Target, a predicted SPP1 family phage head-tail adaptor from Oxalobacteraceae (possibly one domain of it): MTMNHRFTLLQPNTARDAAGQRERGFELVGERWGDVLFQTGAETMRANTEVVIKRCSIRANYDPAVNESWRARYLGVEYEIKSAVPDSKDRRKMFLVCESVK

Starting antibody Fv: VH: EVQLQQSGAELVKPGASVKLSCTASGFSATTTLAHWVKQRPEQGLEWIGRIIPKTGELKYDPKFQGKATITADTSSNSAYLQLSSLTSEDTAVYYCSRWDYTNAIQYWGQGTLVTVSA VL: DIQMTQSPSSLSASLGGKVTITCKASQDVNLELAWYQHKPGKGPRLLIHYANQLAPGIPSRFSGSGSGRDYSFSISNLEPEDIATYYCLQDYPLATFGGGTKLEIK

Folding the sequences together gives this model.
């Protein structure tokens, strides 16, 4: 298994405005090597009357800070992380199950 | 043939600015990041920064903040490095590279010599 | 700021021999480390990325290992074309080169 794909991690914005409220959106954490595998389901490629949702899994180095509140970006597309779990076969790695945002 | 064509050598005076170019041919640059690297005479390599041409997203080494400005033009498949307020410390060879983020292939130019001399 | 300490700064070895170069990062770089070959008059050449993965077209006599803060790079069965300066690079999250190692073959 080779780590030949470069993707970007984003975390929820931690900065606060003048009123002390957390700012919306995401801030860039950095780029990582991984193995990105796209899934093609019938529902995600259906007719033009529905939004096309891209789904992928990213195998990457284990990082305990990364969780489902974060996002990934790959090939100019931003993804919600639906699942962030360790690789049970190699706990130095993890899987990010991702769906594109609208 | 896959190539990165860098602009020619520059001889410039202290205090001036210079803009270096790097144009990709023979491959799609839409899946690459554009990086710039500096090497002063008899010194090691220094990373300056990179741009994602598709989105315009930038990162710089803090050492080059305010010194370097990286831009890209996707229509000409080009990346640029502008250096401002030149001093003798800016005399160096500057390399451009394209790092493909769908595989581990990198393309490197042969470098552009910038000489800052009174 | 992540600092990279590369050792040694220069070395000399015999044809057919083996050399090992090390890089130590000031922080854990989590396998996001690469090794480059640089020859005069040419751009750098990526040899290894992700600590131990050979780049396309790179012969298996080049190898890398390590984790956390400590990484090693080796060239076995040295050939004349291996005369070069070698650099490590971390890119987690901003890129920083090591100081380089000049290799001579006697």

The site comprised target strands carrying Arg6, Leu28, Glu31, Trp33 and Asn61, with loops around Met3 and Leu75. VH initially lay over Leu28, Glu31 and Leu75, and VL over Met3, Trp33 and Asn61. Binder residues are marked VH or VL and numbered sequentially along each chain; unmarked residues are the target's. All structures and outcomes were computed, and none was confirmed by experiment.

Round 1 tried VH Lys54Val + VL Asn30Val. The lysine in CDR-H2 had hydrogen-bonded to the Leu75 backbone, while the asparagine in CDR-L1 lay against Asn61 and bonded to it through its own backbone. The pair was predicted to underperform the running best, still the starting design. No reliable pose emerged. Losing polar side chains may have hurt, but neither mutation could be blamed individually.

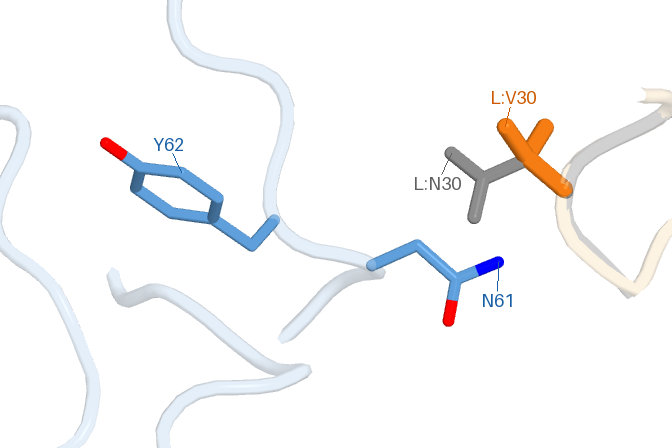
VL Asn30Val overlaid on the earlier pose near Asn61 and Tyr62, with the old side chain gray, the new one orange and target residues blue. Dashes in these pictures mark polar contacts in a single prediction; the description keeps to bonds found in a majority of the models.

Round 2 changed that Asn61 contact alone, with VL Asn30Asp. In the prediction, the variant seemed to bind less strongly than the running best. Its placement was uncertain. Aspartate has nearly the same shape, so the added charge or lost amide donor was a plausible cause.

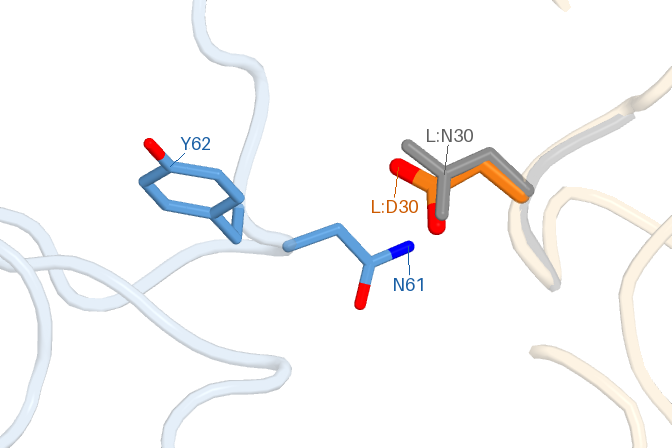
VL Asn30Asp overlaid on the earlier pose near Asn61 and Tyr62.

Round 3 tried VH Tyr101His in CDR-H3, where tyrosine had paired backbones with Arg6 and rested against Arg6 and Leu75. The mutation was predicted to be detrimental to binding. Without a dependable pose, the reason remained unclear.

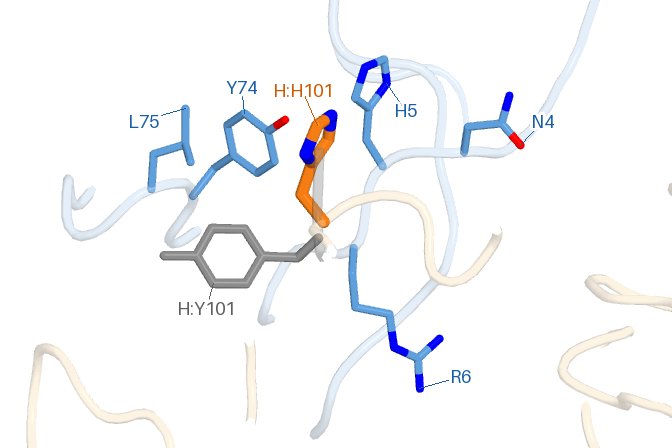
VH Tyr101His overlaid on the earlier pose near Arg6, Tyr74 and Leu75.

Round 4 tried VH Thr102Tyr next door, replacing a threonine that touched Leu75. Its predicted standing was below the running best. The complex could not be placed with confidence; perhaps the ring needed more room than this spot offered.

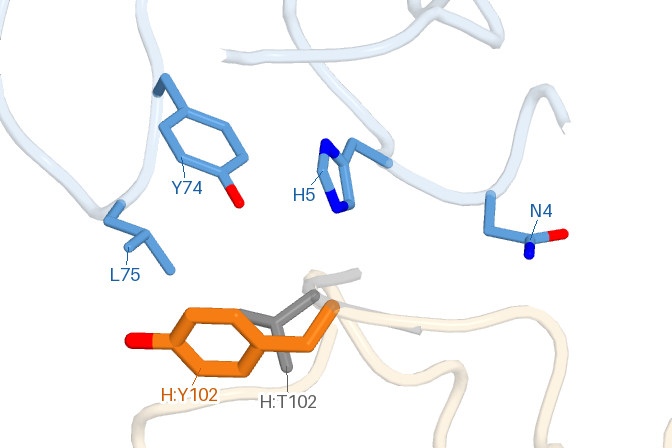
VH Thr102Tyr with Asn4, His5, Tyr74 and Leu75.

Round 5 combined VH Ile52Gln + VH Tyr101Thr. The isoleucine in CDR-H2 had only grazed Glu31, and the tyrosine contacted Arg6 and Leu75. The variant was predicted to bind far more strongly and became the running best. VH Gln52 met Leu28, VH Thr101 kept the backbone bond to Arg6, and the pose shifted. VH Thr31 reached Gly76, and VH Leu33 and VH His35 engaged Glu31, which lost its salt bridge to VH Arg50. The smaller residue at VH 101 may have allowed this reseating, though this round could not separate the two mutations.

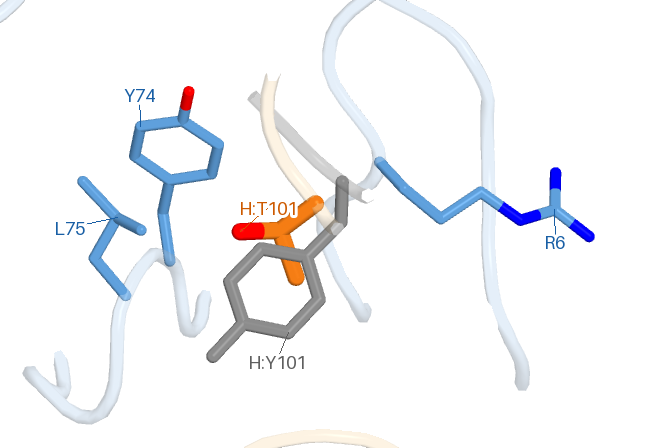
VH Tyr101Thr with Arg6, Tyr74 and Leu75.

Round 6 tried VH Gln52Pro, replacing the glutamine against Leu28. It was predicted to weaken binding. Proline made no lasting target contact, and VH Arg50 and VH Lys59 lost their links to Val29 and Glu27. Its constrained backbone may have disturbed CDR-H2.

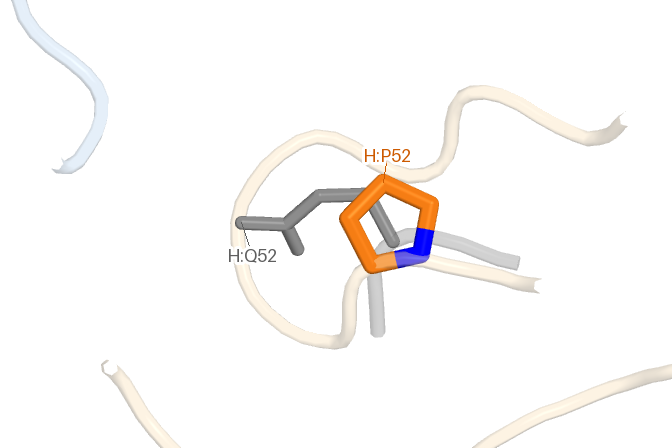
VH Gln52Pro with the old binder overlaid on the new pose and no target residue close enough to draw.

Round 7 tried VL Gln53Leu in CDR-L2. Glutamine had lain against Thr2 and Met3, hydrogen-bonding to the Met3 backbone and to Asn4. The variant fell far below the running best in the prediction. Leucine merely brushed Thr2 and Met3. A new backbone bond from VH Asn103 to Asn4 apparently could not make up for the two bonds the amide had supplied.

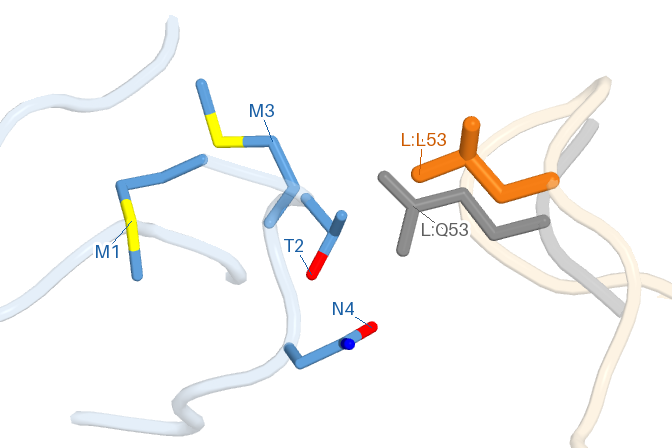
VL Gln53Leu with Met1, Thr2, Met3 and Asn4.

Round 8 tried VL Leu31Ile, at a CDR-L1 position with only glancing contact to Asn61 and Lys93. Predicted binding was much weaker, and no trustworthy pose was found. Such faint contacts did not explain the loss; branching nearer the backbone may have altered the loop.

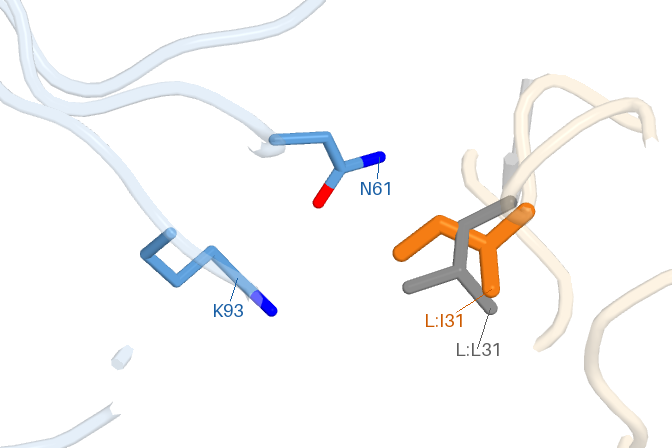
VL Leu31Ile overlaid on the earlier pose near Asn61 and Lys93.

Round 9 combined VH Thr101Ile + VL Tyr50Trp. The threonine had paired backbones with Arg6; the CDR-L2 tyrosine had covered Met3, Trp33 and Asn61 and hydrogen-bonded to the last. Together they were predicted to be highly detrimental. Isoleucine touched Leu75 but lost the Arg6 bond, while tryptophan kept the packing and reached Lys93 but lost the Asn61 bond. Either the broken backbone pairing or the larger ring could have been responsible.

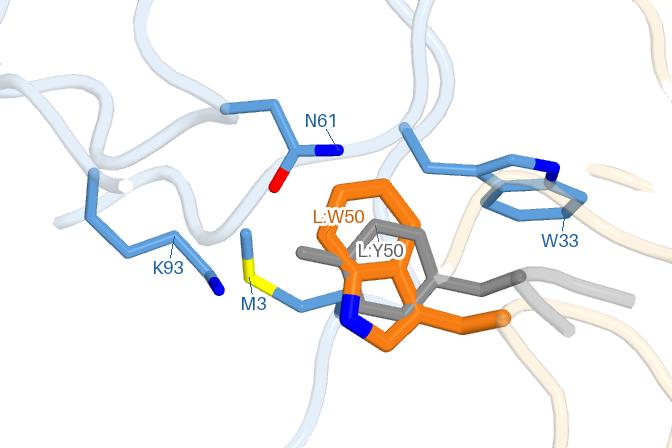
VL Tyr50Trp with Met3, Trp33, Asn61 and Lys93.

Round 10 tried VH Arg50Lys + VH Lys59Arg in CDR-H2. The arginine had bonded to the backbones of Leu28 and Val29, and the lysine formed a salt bridge with Glu27. The pair was predicted to roughly match the running best and was not kept. VH Lys50 retained the Val29 bond, VH Arg59 traded the salt bridge for a Leu28 backbone bond, and both lay against Leu28. Either long, basic side chain seemed able to serve this stretch of strand.

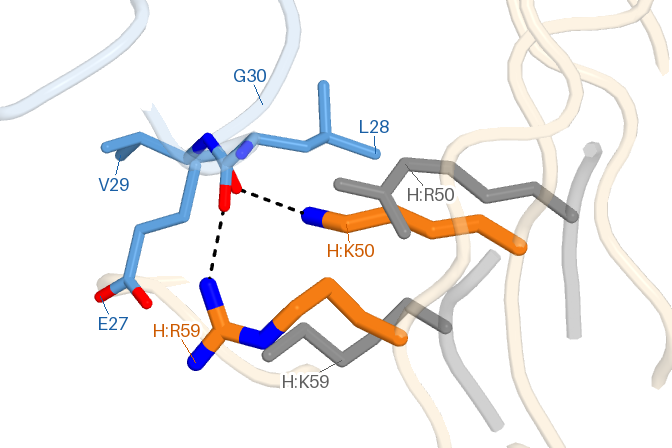
VH Arg50Lys + VH Lys59Arg with Glu27, Leu28, Val29 and Gly30.

Round 11 tried VH His35Tyr + VH Gln52Leu. The CDR-H1 histidine had hydrogen-bonded to Glu31, and the glutamine touched Leu28. Modelled binding was about as strong as before, so the running best stayed. Tyrosine preserved the Glu31 bond and leucine settled against Arg73. Keeping a donor for the carboxylate may have mattered more than which ring carried it.

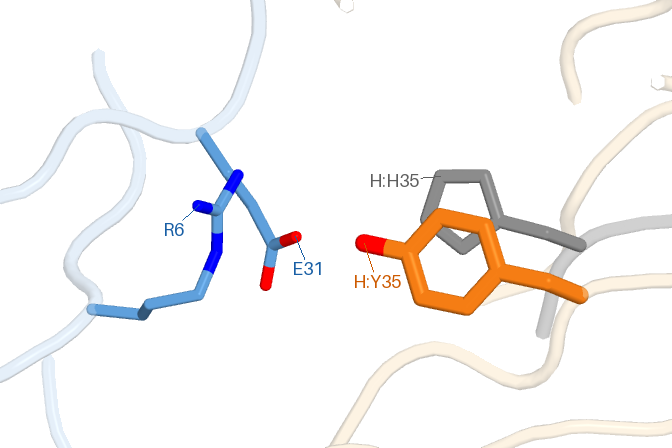
VH His35Tyr with Arg6 and Glu31.

Round 12 tried VH Leu33Arg in CDR-H1, where leucine nestled against Leu28 and Glu31. The mutation was predicted to harm binding severely, and it left the pose unresolved. Despite the nearby acid, a long charged side chain probably fitted poorly where a compact nonpolar one had sat.

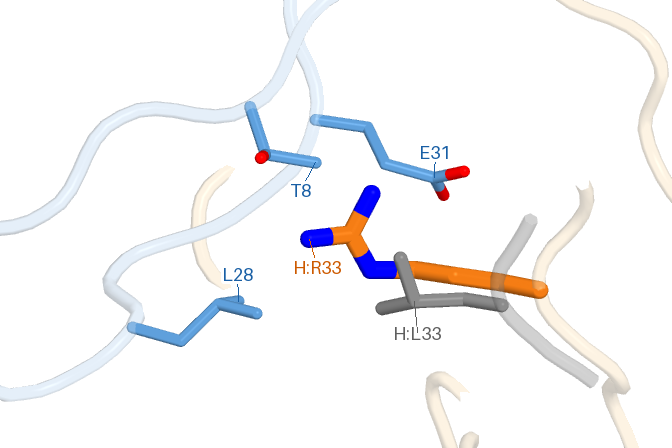
VH Leu33Arg overlaid on the earlier pose near Thr8, Leu28 and Glu31.

Round 13 replaced the same leucine against Leu28 and Glu31 with VH Leu33Asn. It was predicted to underperform the running best by a wide margin. Asparagine hardly reached Glu31 and no longer touched Leu28, and VH His35 lost its Glu31 bond. Both replacements pointed to a need for nonpolar packing here.

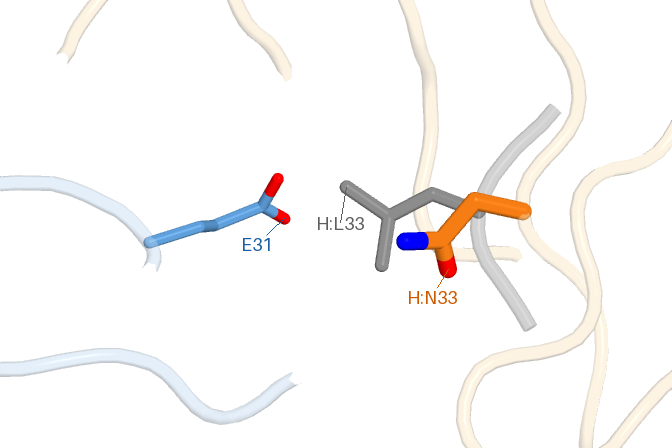
VH Leu33Asn near Glu31, with the old binder overlaid on the new pose.

Round 14 tried VH Gln52Ile, returning the residue against Leu28 to its starting identity. The variant seemed, by computation, to bind about as strongly as the running best, and glutamine was retained. Isoleucine only skimmed Glu31 and Arg73; VH Arg50 regained its Glu31 salt bridge as VH His35 let go. This variant differed from the start only by VH Tyr101Thr, so that mutation was sufficient for the gain in round 5.

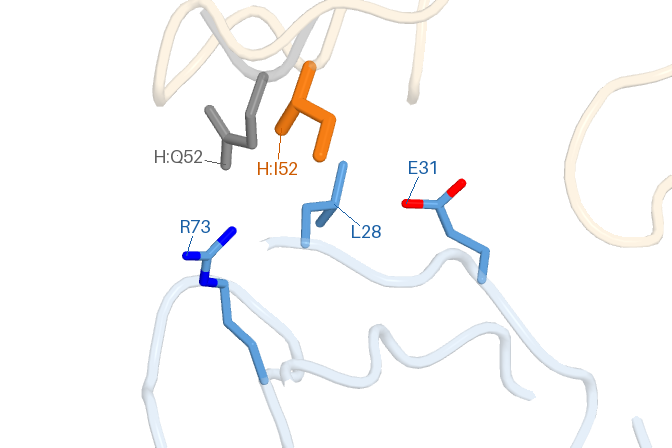
VH Gln52Ile with Leu28, Glu31 and Arg73.

Round 15 tried VL Tyr50Met, replacing the ring that covered Met3, Trp33 and Asn61 and bonded to Asn61. It was predicted to benefit binding and became the running best. Methionine packed against Met3 and Trp33, VL Glu32 took up a hydrogen bond to Asn61, and framework residue VL His49 closed against Asn4. A flexible nonpolar chain probably fitted this patch better and left room for its neighbors.

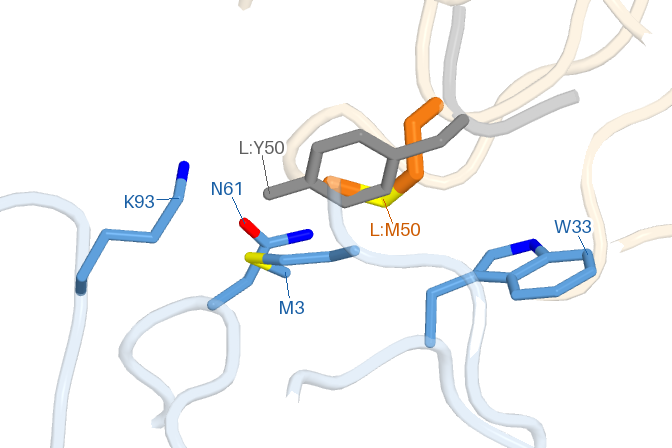
VL Tyr50Met with Met3, Trp33, Asn61 and Lys93.

Round 16 tried VL Glu32Leu, at the CDR-L1 glutamate now bonded to Asn61. Its predicted standing was far below the running best, with no credible pose. Leucine could not accept that hydrogen bond, and losing a negative charge near Arg6 and Arg32 may also have hurt.

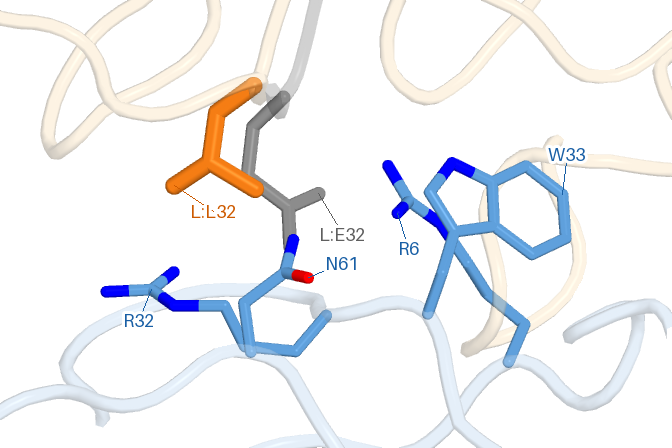
VL Glu32Leu overlaid on the earlier pose near Arg6, Arg32, Trp33 and Asn61.

Round 17 tried VH Thr101Tyr, restoring the starting residue where threonine paired backbones with Arg6. The variant was predicted to bind more strongly and became the running best. Tyrosine kept that pairing, packed against Arg6 and Glu31, and hydrogen-bonded to Glu31, while VH Thr102 regained Leu75. In the starting design the ring had touched Leu75 rather than Glu31, so its value apparently depended on the pose and the other mutations present.

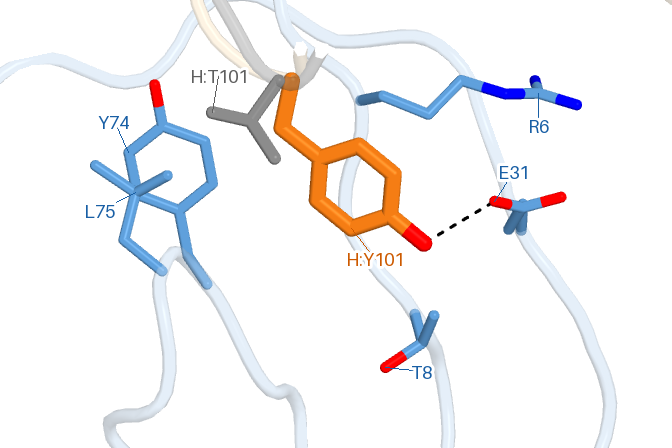
VH Thr101Tyr with Arg6, Thr8, Glu31, Tyr74 and Leu75.

The best design overall carried just VH Ile52Gln + VL Tyr50Met. It had a confidently modelled interface and was predicted to bind far better than the start.

Final sequence: VH: EVQLQQSGAELVKPGASVKLSCTASGFSATTTLAHWVKQRPEQGLEWIGRIQPKTGELKYDPKFQGKATITADTSSNSAYLQLSSLTSEDTAVYYCSRWDYTNAIQYWGQGTLVTVSA VL: DIQMTQSPSSLSASLGGKVTITCKASQDVNLELAWYQHKPGKGPRLLIHMANQLAPGIPSRFSGSGSGRDYSFSISNLEPEDIATYYCLQDYPLATFGGGTKLEIK

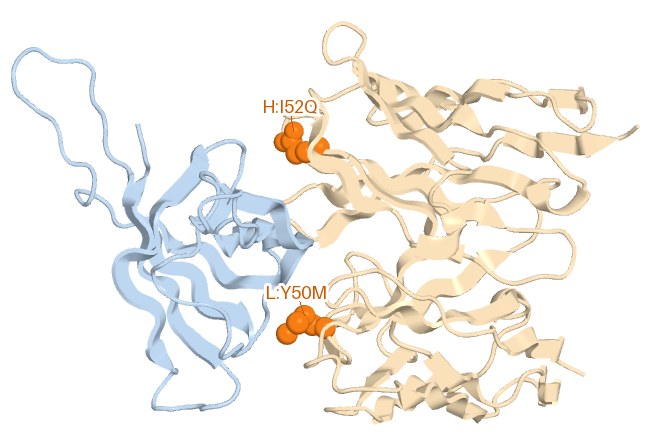
The final complex, with the target pale blue, the binder pale orange and side chains differing from the start as orange spheres.

For this target, the predictions favored nonpolar packing from VH Leu33 against Leu28 and Glu31, and from a flexible VL Met50 against Met3 and Trp33. They favored an amide at VL Gln53 for the Met3 backbone and Asn4, and VL Asn30 and VL Glu32 beside Asn61. Arg6 was held by a salt bridge from VL Asp91 and by the backbone of VH 101, where tyrosine was preferred once it could reach Glu31. There was latitude in paired changes for another donor at VH 35 and for swapped basic residues at VH 50 and VH 59, and VH 52 accepted glutamine, isoleucine or leucine. The predictions argued against polar or charged residues at VH 33, leucine at VL 32 or VL 53, proline at VH 52 and isoleucine at VL 31. In the starting design they also disfavored aspartate at VL 30, histidine at VH 101 and a bulky ring at VH 102.